# Designing a minibinder against L-2-amino-thiazoline-4-carboxylic acid hydrolase

The target is L-2-amino-thiazoline-4-carboxylic acid hydrolase from Clostridia.

Target sequence: MSKIQNKPVCREAYVEKVRGAMHHRAQWLYLLLDEAKKRGADWEEIARAATSRCGCFQGAGLYEDWTDHTSLKSFAEVFADEDFKKYFDMEIVESTESSLQIKFHHCPLVAGWQAIGCSDEEISKLCDIAMDGDRNIANSCHLDFTLGDTISNGAPCCELSFRPKE

Starting binder: VSPAAAAAAAFLKRFKALAQEYLRESKKNGLDDDDSEEFKKFSRRTRRFLRQDRRMAKRLARELSQ

The two are predicted to dock like this:
């Protein structure tokens, strides 16, 4: 029995369809990396480089959409919009000019890996790699990012914190 | 043709199939039509995400088809 709990609350049809695309992305990542690993490549270094580049692309888009670069309250409007809140069952714990703290109560990437039978250990590693994406979103937005507990390690939610760089 | 080259070809064929499956699922779920009213109702972040994934999948399917 897996120790990972990842049941979503929001079940709206359009949310589930978009989560399906996220499941496929997660599964694609695992399968590519597993094949690279079997061929003796430096699969983890490759994976972290690729996800970091992806995070830079996503962060550049968010920074462009972000209307007031001095306000983390404004950042929340582009990072945790009404649709993304539903995909990840997000709970905004704190949203001020200088702090954004969010709990994700569901992770579609973890759900994608669960659906293809990844072990808890594989999911923990893949999530840790995927967090390099979030680090680079933050870096592209000139923010400091702190990750707390994660669903992938058996916690009830993922804890994400953004703050201005000093 | 070396065994490494044959393994690489089989690997690329498999990943072409994955890209094609993504494109089929996207169409089945109505996520591939930028002009639809359903797609236009998505947030800007969602639309960017879906466009990027579709563009990449098409690129992989095209480039691996040779």
């Amino acid at each position: 029995m897996s120790k990972i709990q990842n049941k979503p609350v929001c079940r709206e049809a359009y949310v589930e369809k978009v989560r399906g695309a996220m499941h496929h992305r997660a599964q694609w990542l695992y399968l590519l990396l597993d094949e690279a690993k079997k061929r003796g490549a430096d699969w983890e270094e490759i994976a972290r480089a690729a996800t970091s580049r992806c995070g830079c692309f996503q962060g550049a888009g968010l920074y462009e959409d972000w209307t007031d670069h001095t306000s983390l309250k404004s950042f929340a409007e582009v990072f945790a919009d009404e649709d993304f809140k539903k995909y990840f069952d997000m709970e905004i714990v704190e949203s001020t000019e200088s702090s954004l703290q969010i709990k994700f109560h569901h992770c579609p990437l973890v759900a994608g890996w669960q659906a293809i039978g990844c072990s808890d250990e594989e999911i923990s590693k893949l999530c840790d790699i995927a967090m390099d994406g979030d680090r680079n979103i933050a870096n592209s937005c000139h923010l400091d990012f702190t990750l707390g507990d994660t669903i992938s390690n058996g916690a009830p939610c993922c804890e994400l914190s953004f703050r201005p760089k000093e | 043709v070396s065994p490494a080259a044959a393994a690489a070809a089989a690997f690329l064929k498999r990943f072409k199939a994955l890209a094609q499956e993504y494109l089929r699922e996207s169409k089945k779920n109505g996520l591939d039509d930028d002009d639809s009213e359903e797609f236009k109702k998505f947030s800007r972040r969602t639309r960017r995400f879906l466009r990027q994934d579709r563009r990449m999948a098409k690129r992989l399917a095209r480039e691996l088809s040779q």

Nothing here has been measured: the structures and all effects on binding are a model's predictions.

1. Following F11W/R48I, the target is predicted to be bound less well than by the starting design. Phe11, on the binder's first helix, lies against target Leu32, Glu35 and Arg39, whereas the larger tryptophan finds no lasting contact. On the third helix, isoleucine gives up Arg48's salt bridge to target Asp65 and its packing on Gly61. Either loss could be responsible, and the starting design stays.

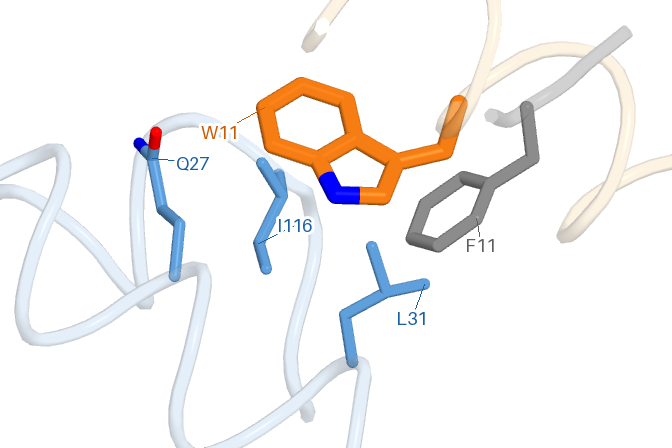
F11W near target Gln27, Leu31 and Ile116, with the old binder overlaid on the new pose (old side chain gray, new orange, target blue). The close-ups each come from a single predicted structure, whose polar contacts are dashed; the description keeps to bonds found in a majority of the models.

2. With F42L/D53S introduced, predicted affinity rises. In the binder's loop, Leu42 keeps target Tyr14 but lets go of Val18, while Ser53 replaces a salt bridge to target Arg25 with a hydrogen bond. Binder Glu21 also settles against target His24. These contacts do not obviously explain the gain, but both changes are carried forward.

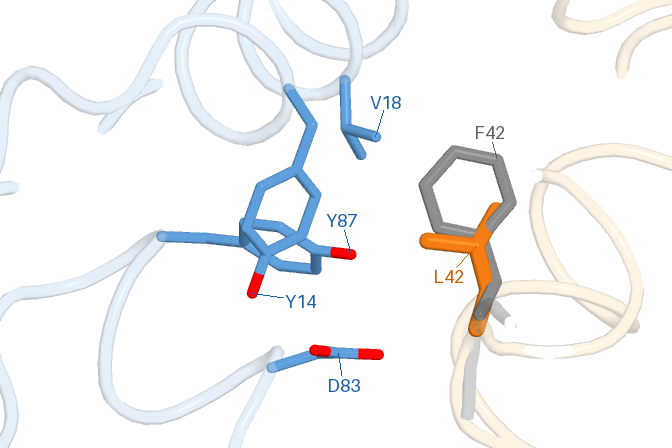
F42L among target Tyr14, Val18, Asp83 and Tyr87.

3. Carrying A19V/R44K, the binder is expected to bind more readily than the best design so far. Val19 only grazes target Trp28, as alanine does, and Lys44 loses the arginine's salt bridge to target Asp65. The benefit may be indirect, since binder Glu25 now hydrogen-bonds to target His24 and binder Met56 meets target Arg25. Both changes are kept.

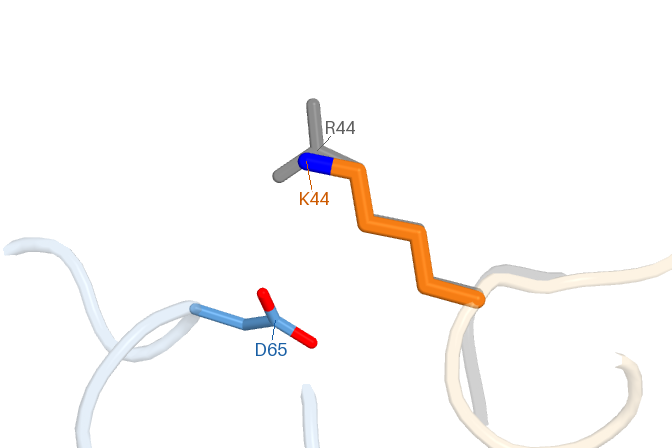
R44K beside target Asp65.

4. After F11Y/L18I/R48N/M56E, modelled binding is far weaker. Tyr11 loses target Leu32, Asn48 makes none of the arginine's contacts, and Glu56 leaves target Arg25 and Trp28. Ile18 does rest on target Gln27. Lost packing and the lost salt bridge to target Asp65 plausibly add up, and the mutant is dropped.

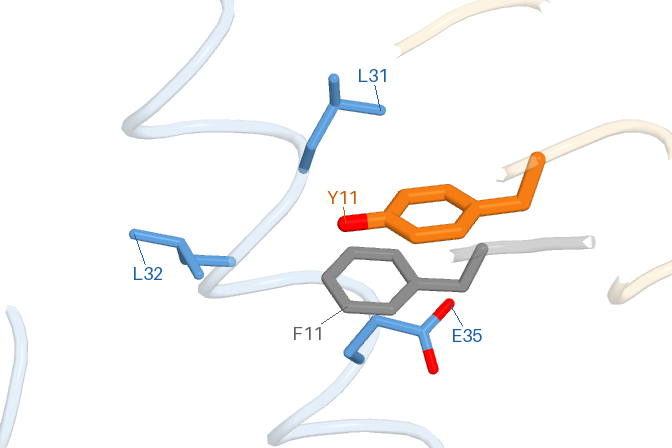
F11Y with target Leu31, Leu32 and Glu35.

5. With L18M/L60E, computed affinity falls sharply. Met18 gains firmer contact with target Leu31, but Glu60 puts a carboxylate where leucine covers target Trp28, probably a poor exchange beside an aromatic ring. Binder Glu21 and Glu25 also disengage from target His24. Neither change is kept.

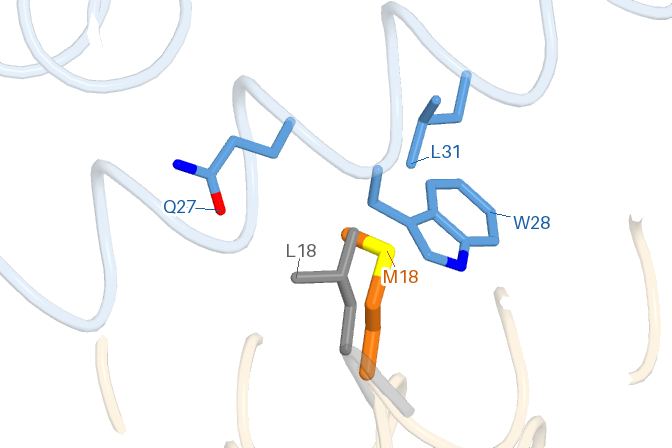
L18M near target Gln27, Trp28 and Leu31.

6. The A7E/Y22F mutant is predicted to bind about as before. Glu7 just reaches target Glu35 and Arg39. Phe22 keeps the tyrosine's contacts with target Ala21, His24 and Trp28, suggesting that the hydroxyl is dispensable. The best design so far is unchanged.

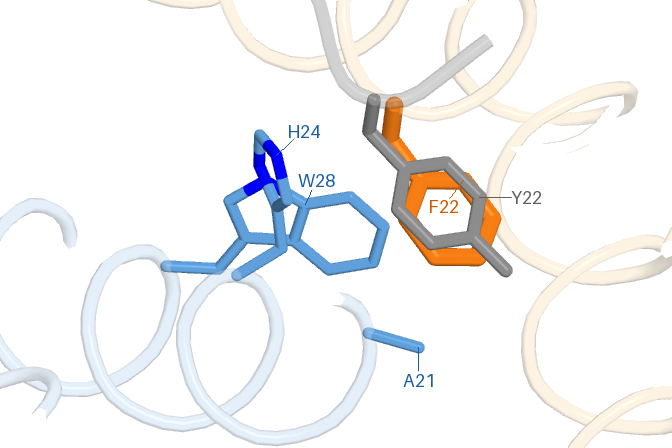
Y22F against target Ala21, His24 and Trp28.

7. Following L18Q/Y22I, the target is expected to be held much less tightly. Ile22 retains target His24 but loses Ala21 and Trp28, as though a short branched chain cannot span what the ring does. Gln18 merely brushes target Gln27, and binder Phe11 comes away from target Leu31. The pair is discarded.

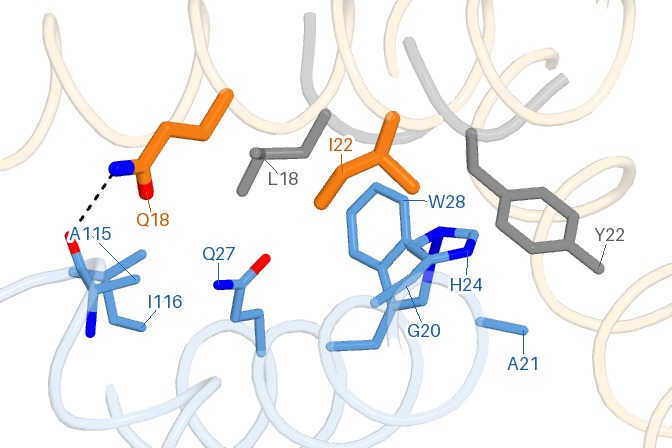
Y22I and L18Q with target Ala21, His24, Gln27 and Trp28.

8. Introducing F11K/E25R/R45V/R48P lowers predicted affinity greatly. No reliable pose emerges, so only the old contacts can be read. The changes remove Phe11's packing, Glu25's hydrogen bond, Arg48's salt bridge and Arg45's fit against target Leu62, Phe79 and Phe84. Proline may also disrupt the third helix. None is retained.

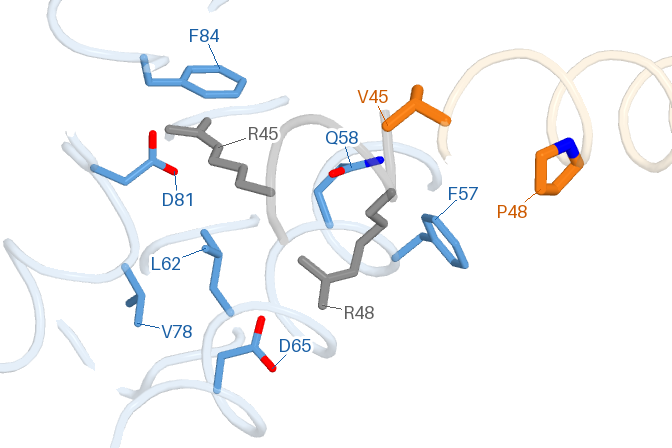
R45V and R48P laid onto the earlier design's pose, near target Phe57, Leu62, Asp65 and Phe84.

9. Carrying A7E/Y22F/L60M/E63M, the binder is predicted to engage the target more readily. Phe22 and Met60 preserve their predecessors' contacts, and target Trp28 gains binder Val19 while losing binder Ala57. Glu7 skims target Arg39, and Met63 has no steady partner. Since A7E/Y22F alone is about neutral, the methionines probably matter, separately or in combination with the rest. All four changes join the best design so far.

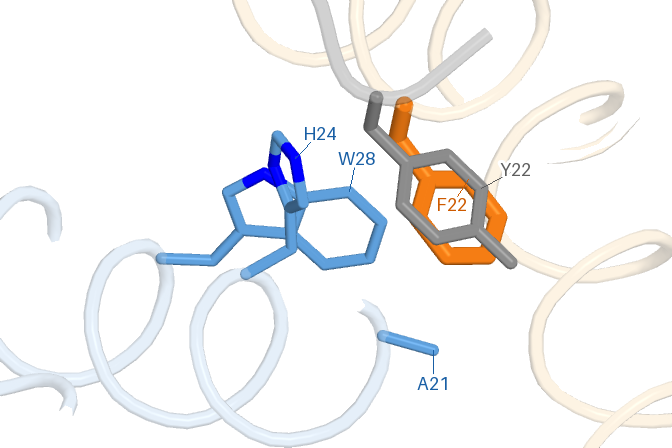
Y22F in this mutant, with target Ala21, His24 and Trp28.

10. After L18R/E21D/R45Y/L50M, modelled binding roughly matches the best design so far. Tyr45 still covers target Leu62, Phe79 and Phe84, though without arginine's hydrogen bond to the Phe79 backbone, so packing may be this position's main job. Arg18 hydrogen-bonds to target Gln27 and Met50 meets target Ala21, while the shorter Asp21 hardly reaches target His24. Gains and losses may cancel, and nothing is adopted.

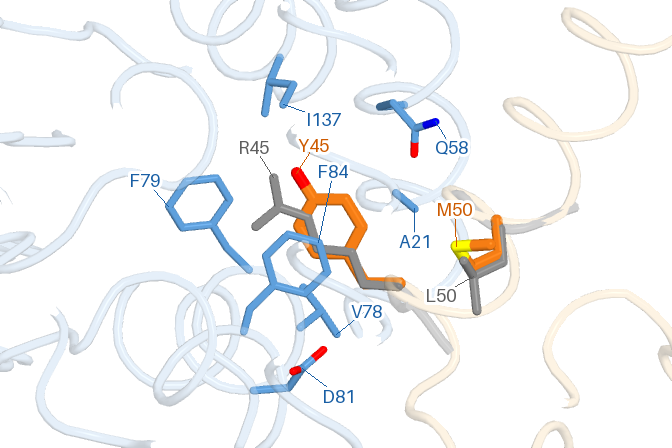
R45Y and L50M with target Ala21, Gln58, Phe79 and Phe84.

11. With F15R/S53W, computed affinity drops steeply. Binder Phe15 sits on target Trp28 and Leu32, a hydrophobic surface that arginine abandons for glancing contacts with Leu31 and Glu35. Trp53 trades the hydrogen bond to target Arg25 for packing on Ala21. Losing Phe15 is a likely cause, though the bulky tryptophan may contribute, and both changes are dropped.

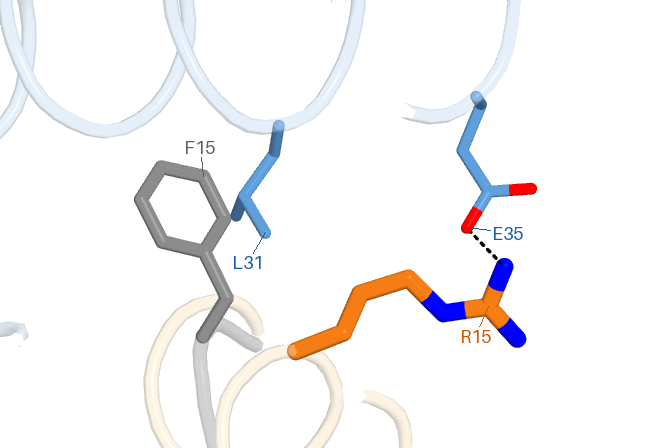
F15R near target Leu31 and Glu35, with the old binder overlaid on the new pose.

12. The A8V/S53L mutant is expected to bind much as before. Val8 rests on target Arg39, and Leu53 exchanges serine's hydrogen bond for packing against target Ala21, Arg25 and Trp28. Binder position 53 apparently need not be polar, but the added contact brings no clear advantage, and the mutant is set aside.

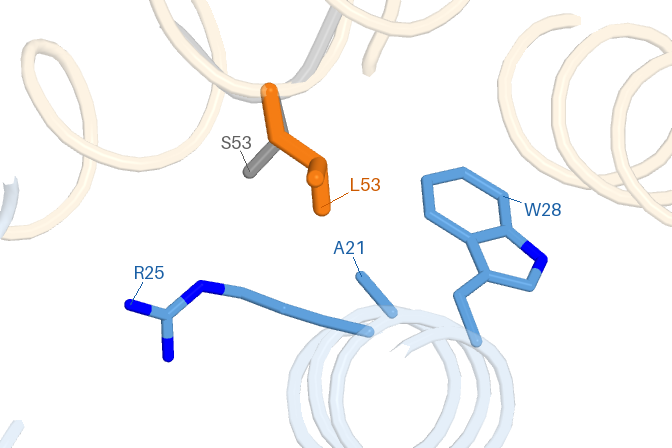
S53L among target Ala21, Arg25 and Trp28.

13. Following F11Y/F22Y, the target is predicted to be bound far more weakly. Tyr22 keeps the same partners, whereas Tyr11 again loses target Leu32. The two rings look interchangeable at binder position 22 in mutant 6, so suspicion falls on Tyr11, whose hydroxyl may be hard to accommodate near the target's leucines. Both phenylalanines stay.

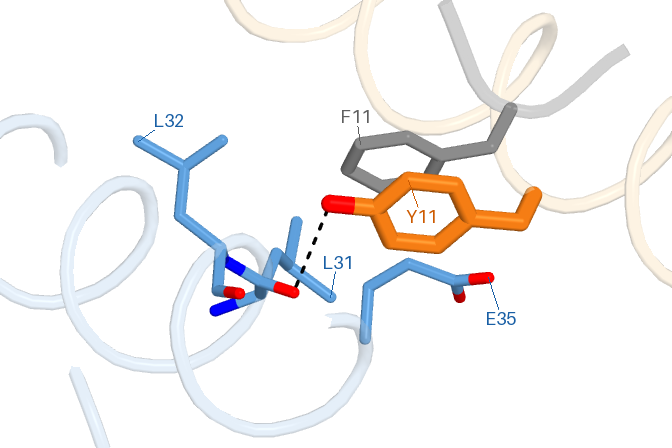
F11Y in this mutant, beside target Leu31, Leu32 and Glu35.

14. With F15W/K44S introduced, modelled affinity falls a long way. Trp15 still lies on target Trp28 and Leu32, and Ser44 hydrogen-bonds to target Asp65, so the direct contacts explain little. Binder Val19 does lose target Trp28, hinting that the larger ring disturbs its neighbours. Neither change goes forward.

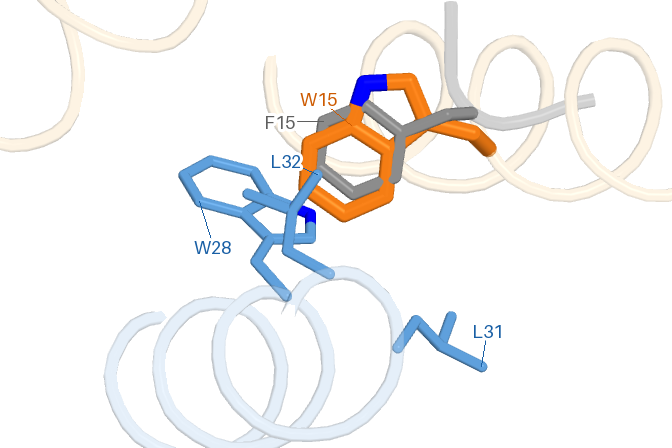
F15W with target Trp28, Leu31 and Leu32.

15. Carrying F11N/F15Y, the binder is expected to bind much less readily. Asn11 hydrogen-bonds to target Glu35 but leaves both leucines, while Tyr15 keeps target Trp28 and shifts from Leu32 to Leu31. Neither now covers target Leu32, and an added polar contact seems poor compensation. The mutant is discarded.

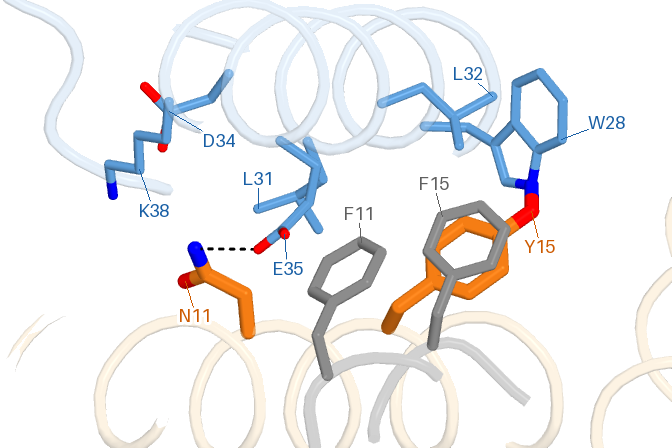
F15Y and F11N near target Trp28, Leu31, Leu32 and Glu35.

16. After A8G/N29L/R48L/M56F, predicted binding is far poorer. Leu29 keeps target Lys17 and Phe56 finds target Trp28, but Gly8 and Leu48 make no lasting contact. Binder Lys44 takes up a salt bridge to target Asp65 without rescuing the design. Losing Arg48 may be costly, and glycine may loosen the first helix, where Phe11 slips off target Leu32. All four changes are dropped.

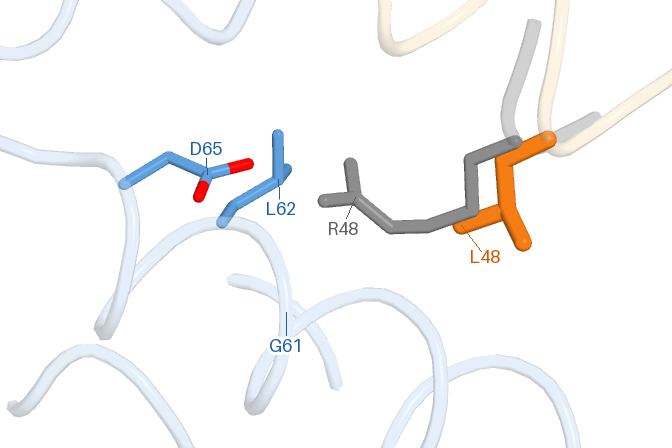
R48L beside target Gly61, Leu62 and Asp65.

17. With V19Y/L42Y, computed affinity falls. Tyr42 adds a hydrogen bond to the backbone of target Tyr14 and packing on Val18, while Tyr19 stays on target Trp28. However, binder Met60 loses that tryptophan and binder Phe11 loses target Leu31. The larger rings may win local contacts at the expense of the overall fit, and neither is kept.

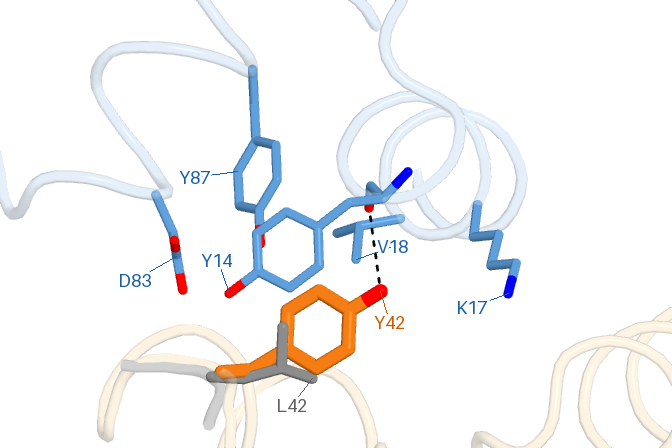
L42Y among target Tyr14, Lys17, Val18, Asp83 and Tyr87.

18. The F15Y/M60V mutant is predicted to bind far less readily. Tyr15 again loses target Leu32, and both the shorter Val60 and binder Val19 part from target Trp28. A new salt bridge between binder Arg14 and target Glu35 apparently cannot make up for that packing, and the changes are not retained.

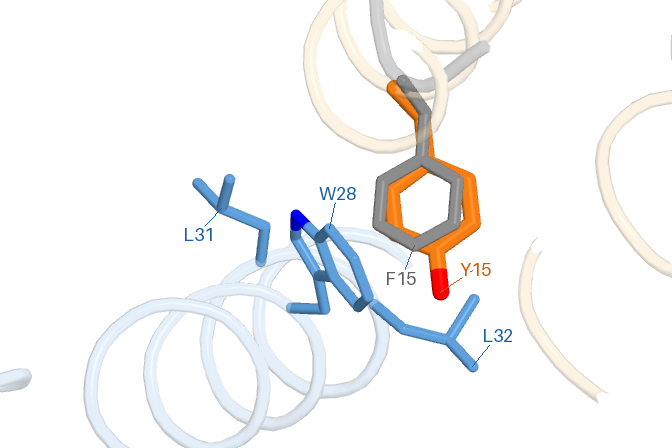
F15Y with target Trp28, Leu31 and Leu32.

The best design overall is mutant 9, which carries A7E/A19V/Y22F/F42L/R44K/D53S/L60M/E63M and is predicted to bind far better than the starting design.

Final binder: VSPAAAEAAAFLKRFKALVQEFLRESKKNGLDDDDSEEFKKLSKRTRRFLRQSRRMAKRMARMLSQ

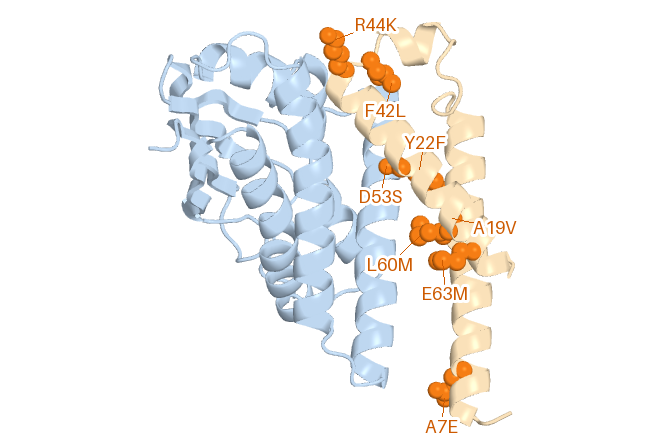
The final complex, with the target pale blue, the binder pale orange and side chains that differ from the start as orange spheres.

The predictions favor a close hydrophobic fit over target Trp28, Leu31 and Leu32, with phenylalanine at binder positions 11 and 15. Every mutant that makes either residue larger, polar or charged fares worse, although each carries other changes too. Around target Trp28, they also favor an aromatic ring at binder position 22 and methionine or leucine at 60, rather than glutamate or valine.

Binder Arg48, paired with target Asp65, is worth keeping, as every mutant lacking it is predicted to bind worse. Position 45 seems to need a large side chain across target Leu62, Phe79 and Phe84, with arginine or tyrosine serving, while position 53 accepts serine or leucine. Binder Ser43, Thr46 and Phe49 also carry the modelled interface, but are never varied. Above all, the predictions discourage adding bulk or polar contacts at the cost of the existing hydrophobic packing.